Substitutions in a nanobody directed at a Marinomonas acetyltransferase

The surface that the binder covers is a patchwork of helix, strand and loop, with charged side chains scattered among hydrophobic ones. It belongs to a GCN5 family acetyltransferase from an unclassified Marinomonas, and the sequence used may be just one domain of that protein. The binder is a nanobody of 119 residues.

Target sequence: MKEVKEGKAFLESKRLKLRQWQESDLVAFAKLNSDPKVMKFFPNPLGREQSDKLAERLKANISENAYGLWALELLESNTFIGFVGLNKVEVGTGIPDAPMVEIGWRLDASHWGKGYAPEAAKLALDYAFRELKLDEVYSFTSLLNEPSQRVMQKIGMQNTNQDFDHGMLEEGHRLRRHCLYRISSDDWLLTK

Starting nanobody: QVQLVESGGGLVQAGGSLRLSCAASGYTFNILLMGWYRQAPGKERELVAGIYTRSGSTYYADSVKGRFTISRDNAKNTVYLQMNSLKPEDTAVYYCAAGDGSYIFSYYWGQGTQVTVSS

Predicted structure:
């Protein structure tokens, strides 16, 4: 049985490493999850215990599936700055075209505006298409989340025009209406 | 993190009733909604009913409105689905689901319980 090791690089770019979660990530992760700027487009900021439980779940998912929402580390300073990666979306969620694999990210606000999310997301897409051999990858977010939509566009995803109401959020919730973006393996590999 | 255990399924005559239970255990603080989905052989899994954990607001698929009632016991972290006036087309595996707000759009699923309605 393969042993999962903390701190090992799974995917690297010139500036970034996508890796397994480790204990030393938890303080910084809790900080970004409590930040109203970071959590503006999510239902609620998280407290410390909630944030730690989320990291535990994301760590387990990577171990179980050999992919997931990886811890994102800046190589220059060995600084944890958030997460980027892939997540399985099951049938029955009410999300168009499920089941599928989505790509998502969440970065500390002090590291925004430096192209880190698109750079890391491209690593995850390349893994999805070359190693996992997926036919397509999706992403979805609130219509209000224009910054994340710009990242989706920068990595080559296209709006499917299949806006939907996310059932986890009650009618009237400001974030309920979502957009759905997609990229195919063919489109990704043509840009290579 | 969260485990869901369904019970209460079985065989019932058309027009009869069943009550399904789903007990949630583990770290349930961030569960925003709980509900029931069903899947008949050869069909896609479909929504049946749900309840938002903070407000208590409920919602139902059109096919079950007026016949099914979802309720929740907060002290036991348990949701119930009272199914009345059952029809053969209600035959399916019924799954409990819980929506995790800490990673938005992540669901936990139970193992399912079989409901069979004979005519």
């Amino acid at each position: 049985m393969k042993e999962v090791k903390e701190g090992k690089a799974f995917l690297e770019s010139k500036r970034l490493k996508l890796r397994q979660w480790q204990e030393s990530d938890l303080v910084a992760f809790a900080k970004l999850n409590s930040d109203p700027k970071v959590m503006k487009f999510f239902p609620n900021p998280l407290g410390r215990e909630q944030s730690d439980k989320l990291a535990e779940r994301l760590k387990a998912n990577i171990s179980e599936n050999a992919y997931g929402l990886w811890a994102l580390e800046l190589l220059e300073s060995n600084t944890f700055i958030g997460f980027v990666g892939l997540n399985k979306v099951e049938v029955g969620t009410g999300i168009p075209d499920a089941p599928m694999v989505e790509i998502g990210w969440r970065l500390d606000a002090s590291h925004w505006g430096k192209g880190y999310a698109p750079e890391a997301a491209k690593l995850a897409l390349d893994y999805a298409f070359r190693e996992l051999k997926l036919d397509e990858v999706y992403s979805f977010t609130s219509l209000l989340n224009e910054p994340s939509q710009r990242v989706m566009q920068k990595i080559g995803m296209q709006n499917t025009n299949q806006d939907f109401d996310h059932g986890m959020l009650e009618e009237g919730h400001r974030l309920r209406r979502h957009c759905l973006y997609r990229i195919s393996s063919d489109d990704w590999l043509l840009t290579k | 993190q969260v485990q869901l255990v369904e019970s209460g399924g079985g065989l019932v005559q058309a027009g009869g009733s069943l009550r399904l239970s789903c007990a949630a255990s583990g770290y349930t603080f961030n569960i925003l909604l709980m509900g029931w989905y069903r899947q008949a052989p050869g069909k896609e899994r479909e929504l049946v009913a749900g309840i938002y954990t903070r407000s208590g607001s409920t919602y139902y698929a059109d096919s079950v409105k007026g016949r099914f009632t979802i309720s929740r016991d907060n002290a036991k972290n348990t949701v119930y689905l009272q199914m009345n006036s059952l029809k053969p087309e209600d035959t399916a595996v019924y799954y409990c689901a819980a929506g995790d707000g800490s990673y938005i759009f992540s669901y936990y699923w139970g193992q399912g319980t079989q409901v069979t309605v004979s005519s």

Residues are numbered sequentially along each chain, with no antibody numbering scheme. All structures and outcomes here are computed predictions, and none has been measured at the bench. Each trial makes its substitutions in the reference, meaning the best design so far, and is compared with it.

Trial 1 is N30->G in CDR1, where the asparagine packs against the target's Q50 and hydrogen bonds to it. The substitution is predicted to be harmless, and the starting design remains the reference. Glycine hardly reaches Q50, which suggests that this polar contact contributes little.

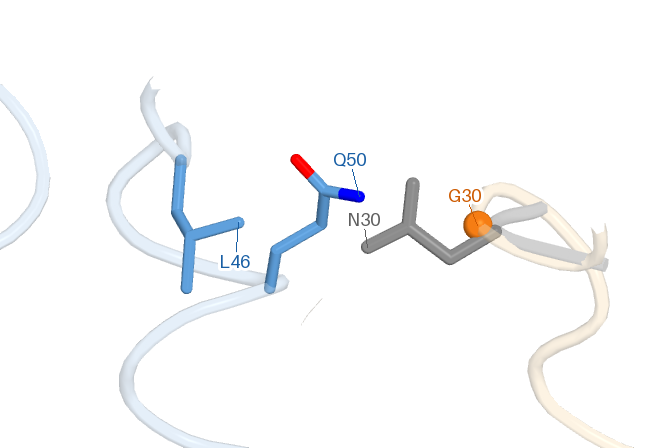
N30->G is shown with the old side chain in gray, the new residue in orange and the target's L46 and Q50 in blue. Only one of the repeated predictions is pictured each time, with dashes for its possible hydrogen bonds; the discussion ignores those that don't recur across predictions.

Trial 2 makes F105->M in CDR3, replacing a ring that rests on the target's F140 and H166. The design scores about level with the reference, which stays. Methionine keeps both contacts, so a flexible hydrophobic chain can apparently stand in for the ring.

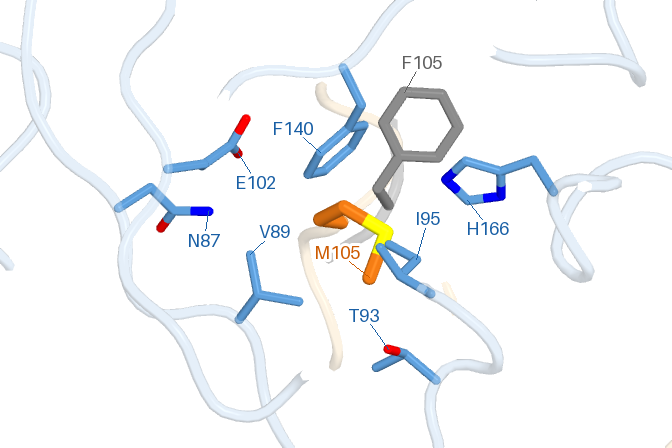
F105->M is shown with target residues including V89, I95, F140 and H166.

Trial 3 moves one position back in CDR3 with I104->F. The isoleucine packs against the target's P43. The modelled interface is essentially unchanged, and the substitution is not kept. The ring only grazes the target's F42, H166 and M168, so its extra bulk seems to find no snug fit.

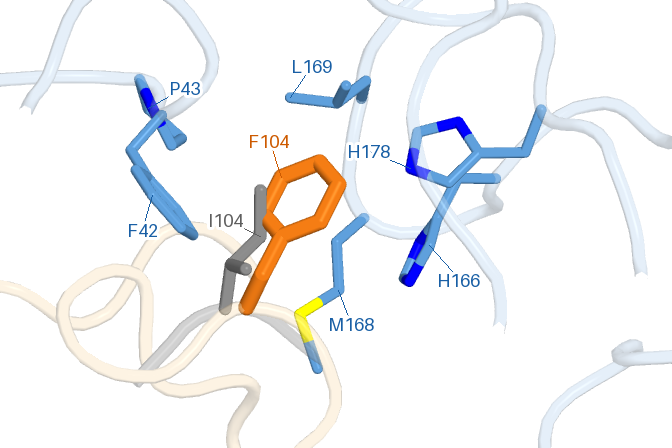
I104->F is shown near the target's F42, P43, H166 and M168.

Trial 4 replaces the same isoleucine, still resting on the target's P43, through I104->K. This is predicted to strengthen binding, and the design becomes the reference. Lysine packs against the target's F42 and F140, forms a salt bridge with its E102 and hydrogen bonds to the F140 backbone. The likely reason is that lysine suits both parts of this site: its hydrocarbon stem lies along aromatic rings while its charged tip reaches an acid.

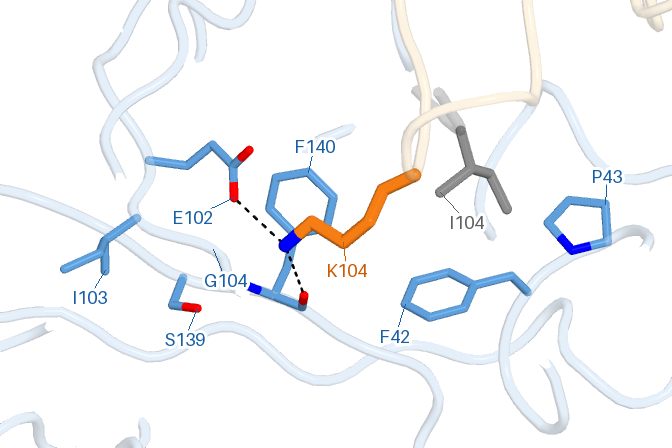
I104->K is shown with the target's F42, P43, E102 and F140.

Trial 5 combines D100->K + S102->T in CDR3. In the reference, the aspartate forms a salt bridge with the target's R57. The serine packs on the target's L46 and L54, and its backbone hydrogen bonds to the target's R106. The pair is predicted to be harmful and is dropped. Lysine merely brushes the target's M168, threonine loses L54, and the binder's S57 loses a hydrogen bond to the target's E170. Reversing a charge near an arginine and adding a branch at position 102 are both plausible causes.

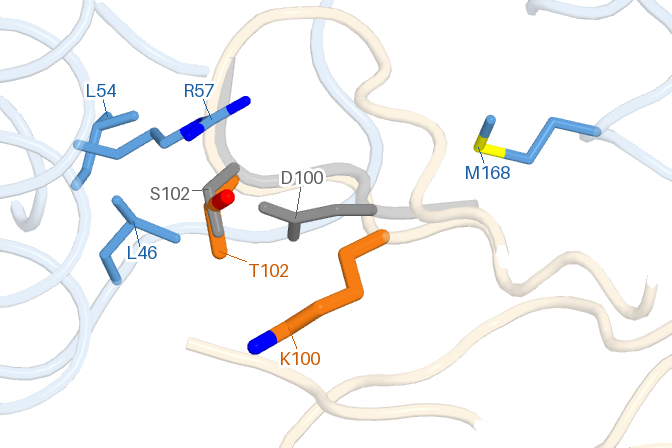
D100->K + S102->T is shown with the target's L46, L54, R57 and M168.

Trial 6 is D100->Q + Y103->H. Along with the aspartate that pairs with the target's R57, it replaces a CDR3 tyrosine that packs on the target's L69, F83, N87 and E102 and hydrogen bonds to that glutamate. The modelled interface deteriorates sharply, so the reference stands. Glutamine makes no salt bridge, and histidine touches the target's L54, L69 and F83 but misses E102. Binder residues L32, S57 and S102 also lose contacts. The shorter ring probably cannot do both of the tyrosine's jobs, although the lost charge may share the blame.

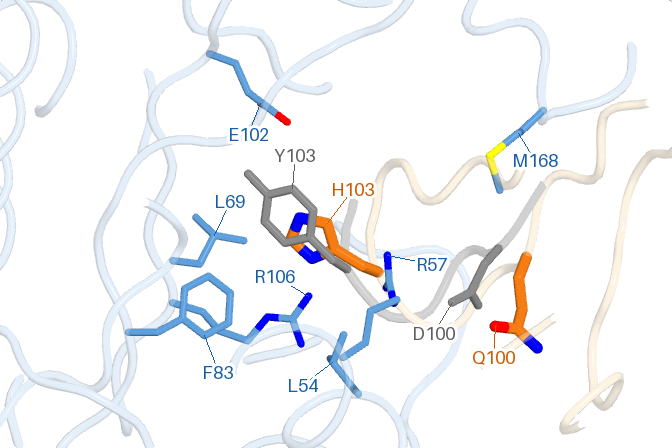
D100->Q + Y103->H is shown with target residues including R57, L69, F83 and E102.

Trial 7 removes the same salt bridge and the same tyrosine contacts with D100->Q + Y103->N. It scores far below the reference and is discarded. Asparagine touches the target's L54 and hydrogen bonds to its R106, but leaves L69, F83 and E102 behind. A small amide seems a poor filler for a largely hydrophobic site. Because this trial and the previous one share D100->Q, neither isolates the tyrosine's contribution.

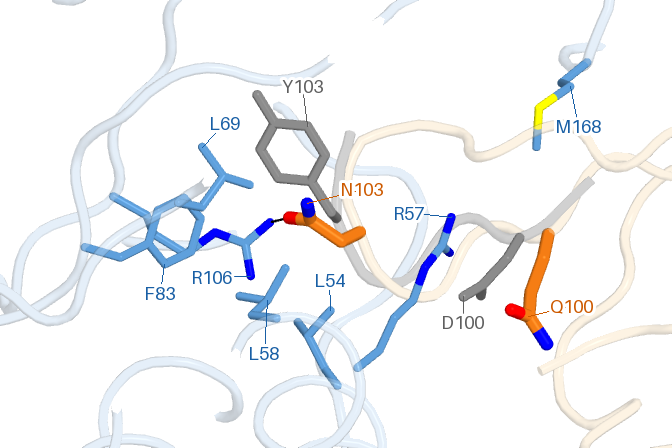
D100->Q + Y103->N is shown with target residues including L54, R57, L69, F83 and R106.

Trial 8 makes S106->L in CDR3, where the serine hydrogen bonds to the target's R57. The substitution is predicted to be advantageous and is carried forward. Leucine packs against R57, whose long stem offers a nonpolar surface. The neighbouring binder residues shift too: K104 and F105 gain backbone hydrogen bonds to the target's H166 and N87 respectively, and F105 reaches I95 while leaving P43 and L169. The larger side chain may seat the loop better. The binder's D100 loses its salt bridge here, so that pairing is apparently not indispensable.

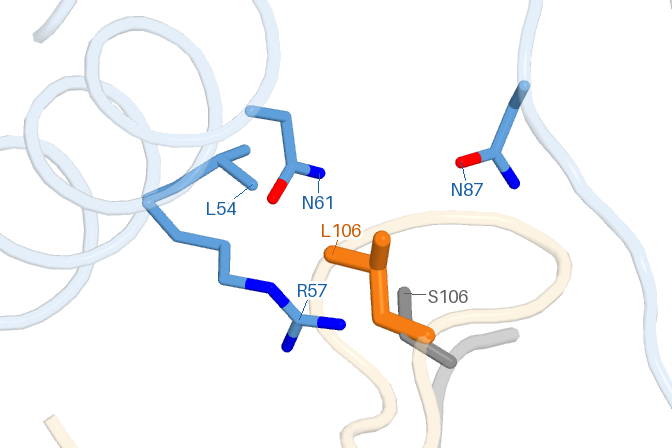
S106->L is shown with the target's L54, R57, N61 and N87.

Trial 9 tests Y103->V + L106->Y, replacing the tyrosine that spans the target's L69, F83, N87 and E102 and the leucine that lies on its R57. Together they are predicted to be very damaging, and neither is kept. The new tyrosine still packs on R57, but valine reaches only the target's L54, and the binder's F105 loses its bond to N87. The binder's D100 and S102 gain polar contacts with R57, evidently too little to compensate. The vacated site at position 103 is the likelier cause, though it is not tested alone.

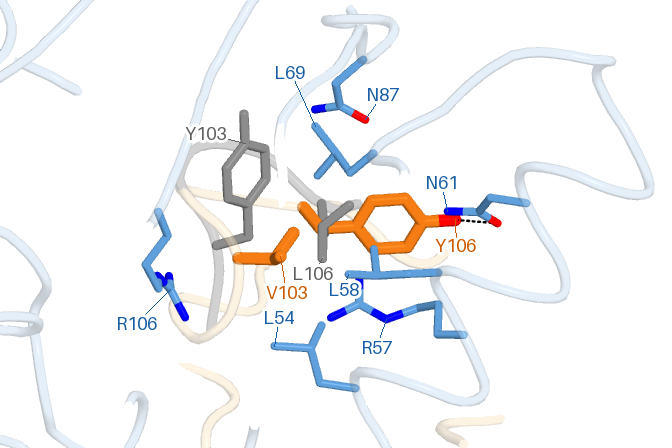
Y103->V + L106->Y is shown with target residues including L54, R57, L69 and N87.

Trial 10 is S102->M, at the serine that touches the target's L46 and L54 and bonds through its backbone to the target's R106. The substitution is predicted to weaken binding and is set aside. Methionine retains all of this and adds the target's Q50, so the contacts do not explain the result. Taken with the earlier threonine, it may mean that this position has little room.

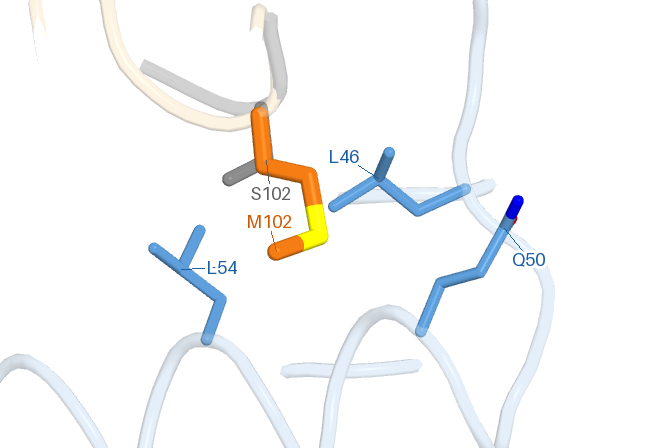
S102->M is shown with the target's L46, Q50 and L54.

In trial 11, L106->F replaces the leucine lying against the target's R57. It is predicted to be tolerated, with no clear gain, so leucine stays. Phenylalanine keeps R57 and also reaches the target's L54, L58 and N87. Touching more residues need not help, perhaps because leucine already supplies the useful packing.

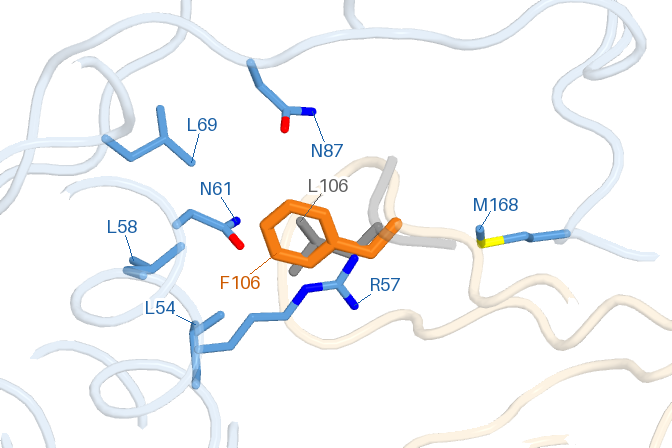
L106->F is shown with target residues including L54, R57, L58 and N87.

Trial 12 pairs L33->N + Y52->F, in CDR1 and CDR2. The leucine packs on the target's M168, while the tyrosine lies along its M168, L169 and E170 and hydrogen bonds to the G167 backbone. The modelled interface improves, and this design takes over as the reference. Phenylalanine preserves the ring's packing, and asparagine now supplies the bond to G167 while still touching M168. The binder's framework residues Y37 and W109 gain contact with the target's T93, and its D100 pairs with R57 again. Moving the hydrogen bond to position 33 may let the nanobody settle more closely, but the credit belongs to the pair.

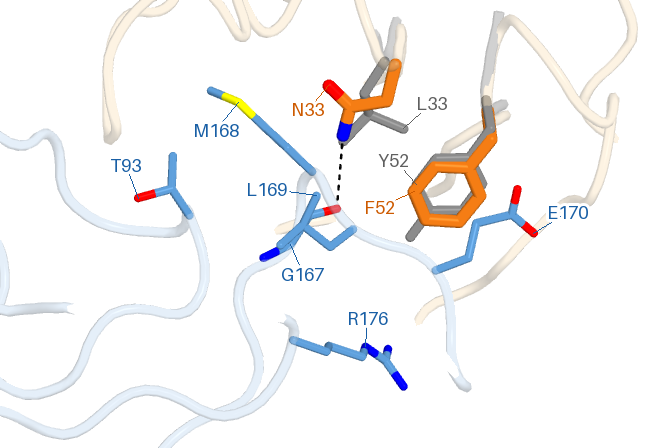
L33->N + Y52->F is shown with target residues including G167, M168, L169 and E170.

Trial 13 makes F105->Y. The phenylalanine now packs on the target's V89, T93, I95 and F140, with a backbone hydrogen bond to its N87. The design scores much the same as the reference and is not adopted. Tyrosine keeps these contacts and adds hydrogen bonds to the target's E90 and T93, while the binder's S57 loses its bond to E170. The new bonds may do little more than replace bonds to water.

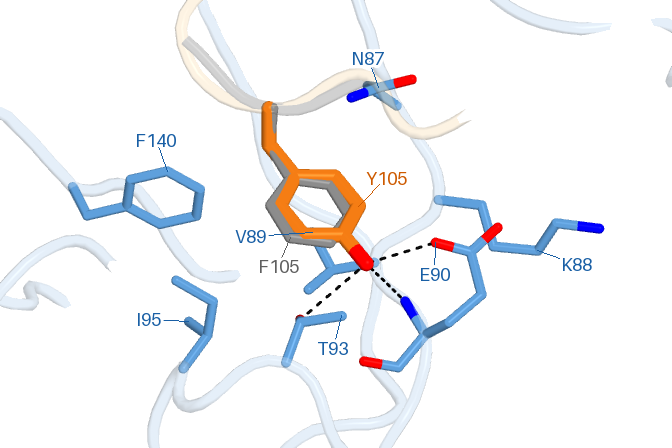
F105->Y is shown with target residues including N87, E90, T93, I95 and F140.

Trial 14 is K104->F. The lysine forms a salt bridge with the target's E102, packs on its F140, and hydrogen bonds to its I103 and F140 backbones and, through the main chain, to H166. The substitution is predicted to weaken binding greatly, and lysine is retained. The ring packs on the target's F42, P43, H166 and L169 but makes none of those polar interactions, and the binder's F105 loses its bond to N87. This fits trials 3 and 4: hydrophobic contact alone seems unable to match a well-placed amine.

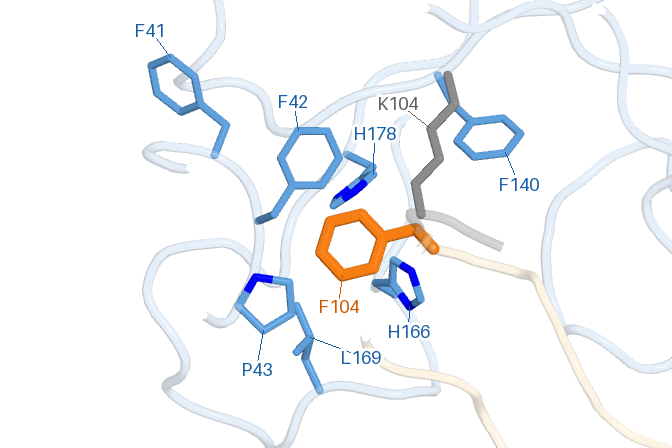
K104->F is shown with target residues including F42, P43, F140, H166 and L169.

Trial 15 combines Y27->E + L106->F. The CDR1 tyrosine lies across the target's E49, Q50 and K53, and the leucine rests on its R57. The result scores below the reference and is dropped. Glutamate still touches K53 but sits close to the like-charged E49, while phenylalanine packs on the target's L54, R57 and L58. The binder's Q1, Y37 and F105 also lose contacts. Since L106->F alone made little difference on an earlier reference, charge repulsion and lost ring packing at position 27 are the likelier explanation.

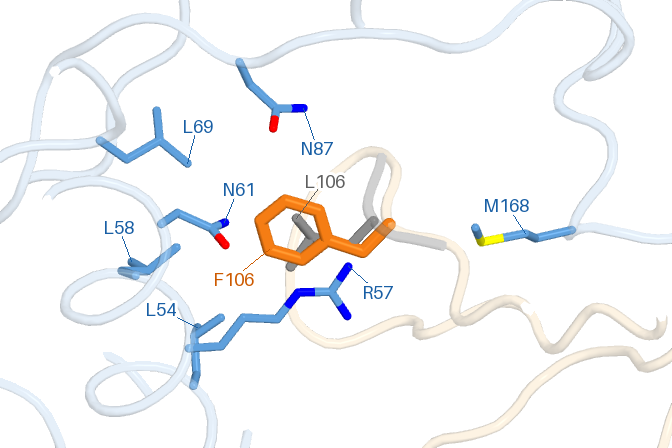
The L106->F substitution of this pair is shown with target residues including L54, R57 and L58.

Trial 16 tests F52->L + K104->E, replacing the ring along the target's M168, L169 and E170 and the lysine paired with its E102. The modelled interface deteriorates severely, leaving the reference in place. Leucine loses L169, and the binder's N33 loses its bond to G167. Glutamate touches the target's F140 and H166 and hydrogen bonds to H178, but cannot form a salt bridge with another acid. Charge reversal is a plausible main cause given trial 14, though the smaller residue at 52 may contribute.

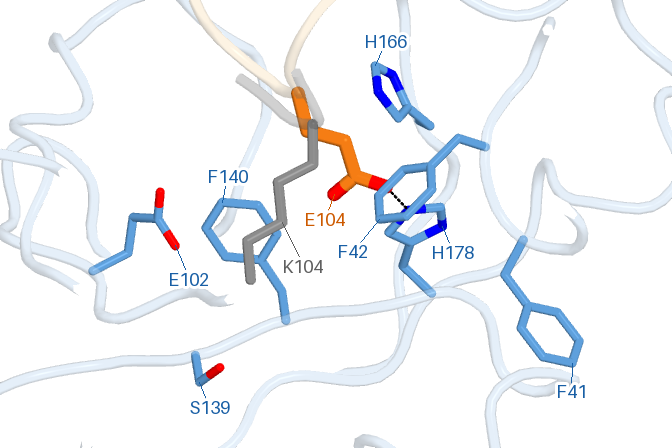
The K104->E substitution of this pair is shown with target residues including E102, F140, H166 and H178.

Trial 17 makes N33->T + D100->L. The asparagine bonds to the target's G167 backbone and touches M168, and the aspartate pairs with the target's R57. The combination is predicted to be very harmful and is not kept. Both new side chains barely meet the target. The binder's Q1 and L32 lose contacts while its framework residues E44 and E46 gain some. This suggests that the nanobody shifts once both polar links are gone, but their separate effects are unknown.

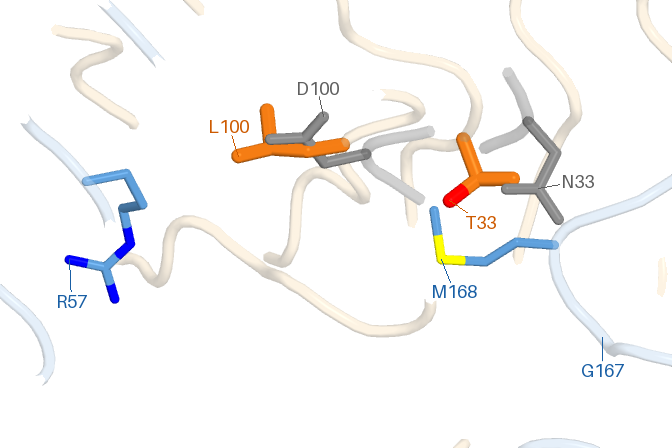
N33->T + D100->L is shown with the target's R57, G167 and M168.

Trial 18 applies N30->G to the current reference, where the asparagine still packs on and hydrogen bonds to the target's Q50. The substitution is predicted to be harmless, and the reference is unchanged. Glycine almost loses touch with Q50, while the binder's Y27 gains a hydrogen bond to that residue's backbone. As in trial 1, the asparagine appears dispensable.

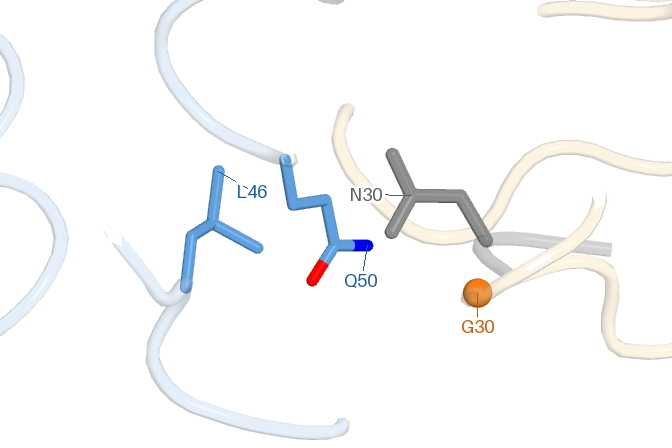
N30->G is shown with the target's L46 and Q50.

The best design overall is the one from trial 12, carrying L33->N + Y52->F + I104->K + S106->L. It scores far above the starting nanobody, and its interface is predicted with confidence.

Final nanobody: QVQLVESGGGLVQAGGSLRLSCAASGYTFNILNMGWYRQAPGKERELVAGIFTRSGSTYYADSVKGRFTISRDNAKNTVYLQMNSLKPEDTAVYYCAAGDGSYKFLYYWGQGTQVTVSS

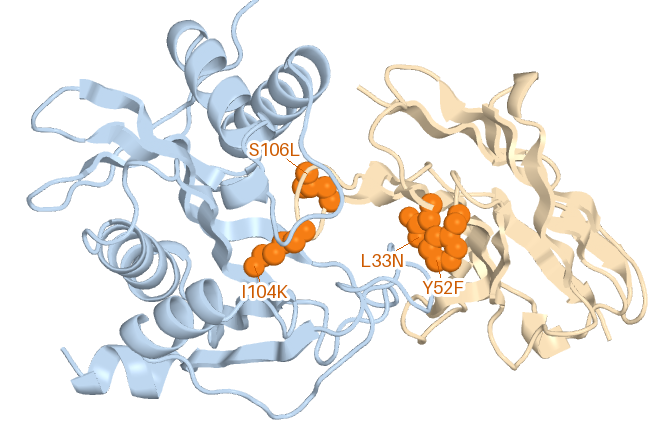
The final complex is shown with the target in pale blue, the binder in pale orange and the side chains that differ from the start as orange spheres.

The predictions favor a binder whose CDR3 carries the interface. The clearest preference is for lysine at binder position 104, reaching the target's E102 and nearby backbone. Tyrosine at 103 appears to suit the target's L69, F83 and E102, although it was only ever replaced alongside another residue. Position 105 accepts phenylalanine, methionine or tyrosine near the target's F140, position 106 does well with leucine or phenylalanine against its R57, and position 102 does best as serine. Outside CDR3, the favored arrangement pairs asparagine at 33 with phenylalanine at 52 on the target loop from G167 to E170, while position 30 needs no side chain.

The predictions argue against giving up the positive charge at 104, shrinking 103, enlarging 102 or placing an acid at 27 beside the target's E49. Aspartate is the safer choice at 100, since every design that replaced it scored lower, though always with a second substitution. Extra contacts alone are not enough: the modelled gains come with side chains whose length, charge and hydrogen bonding match the patch of target they face.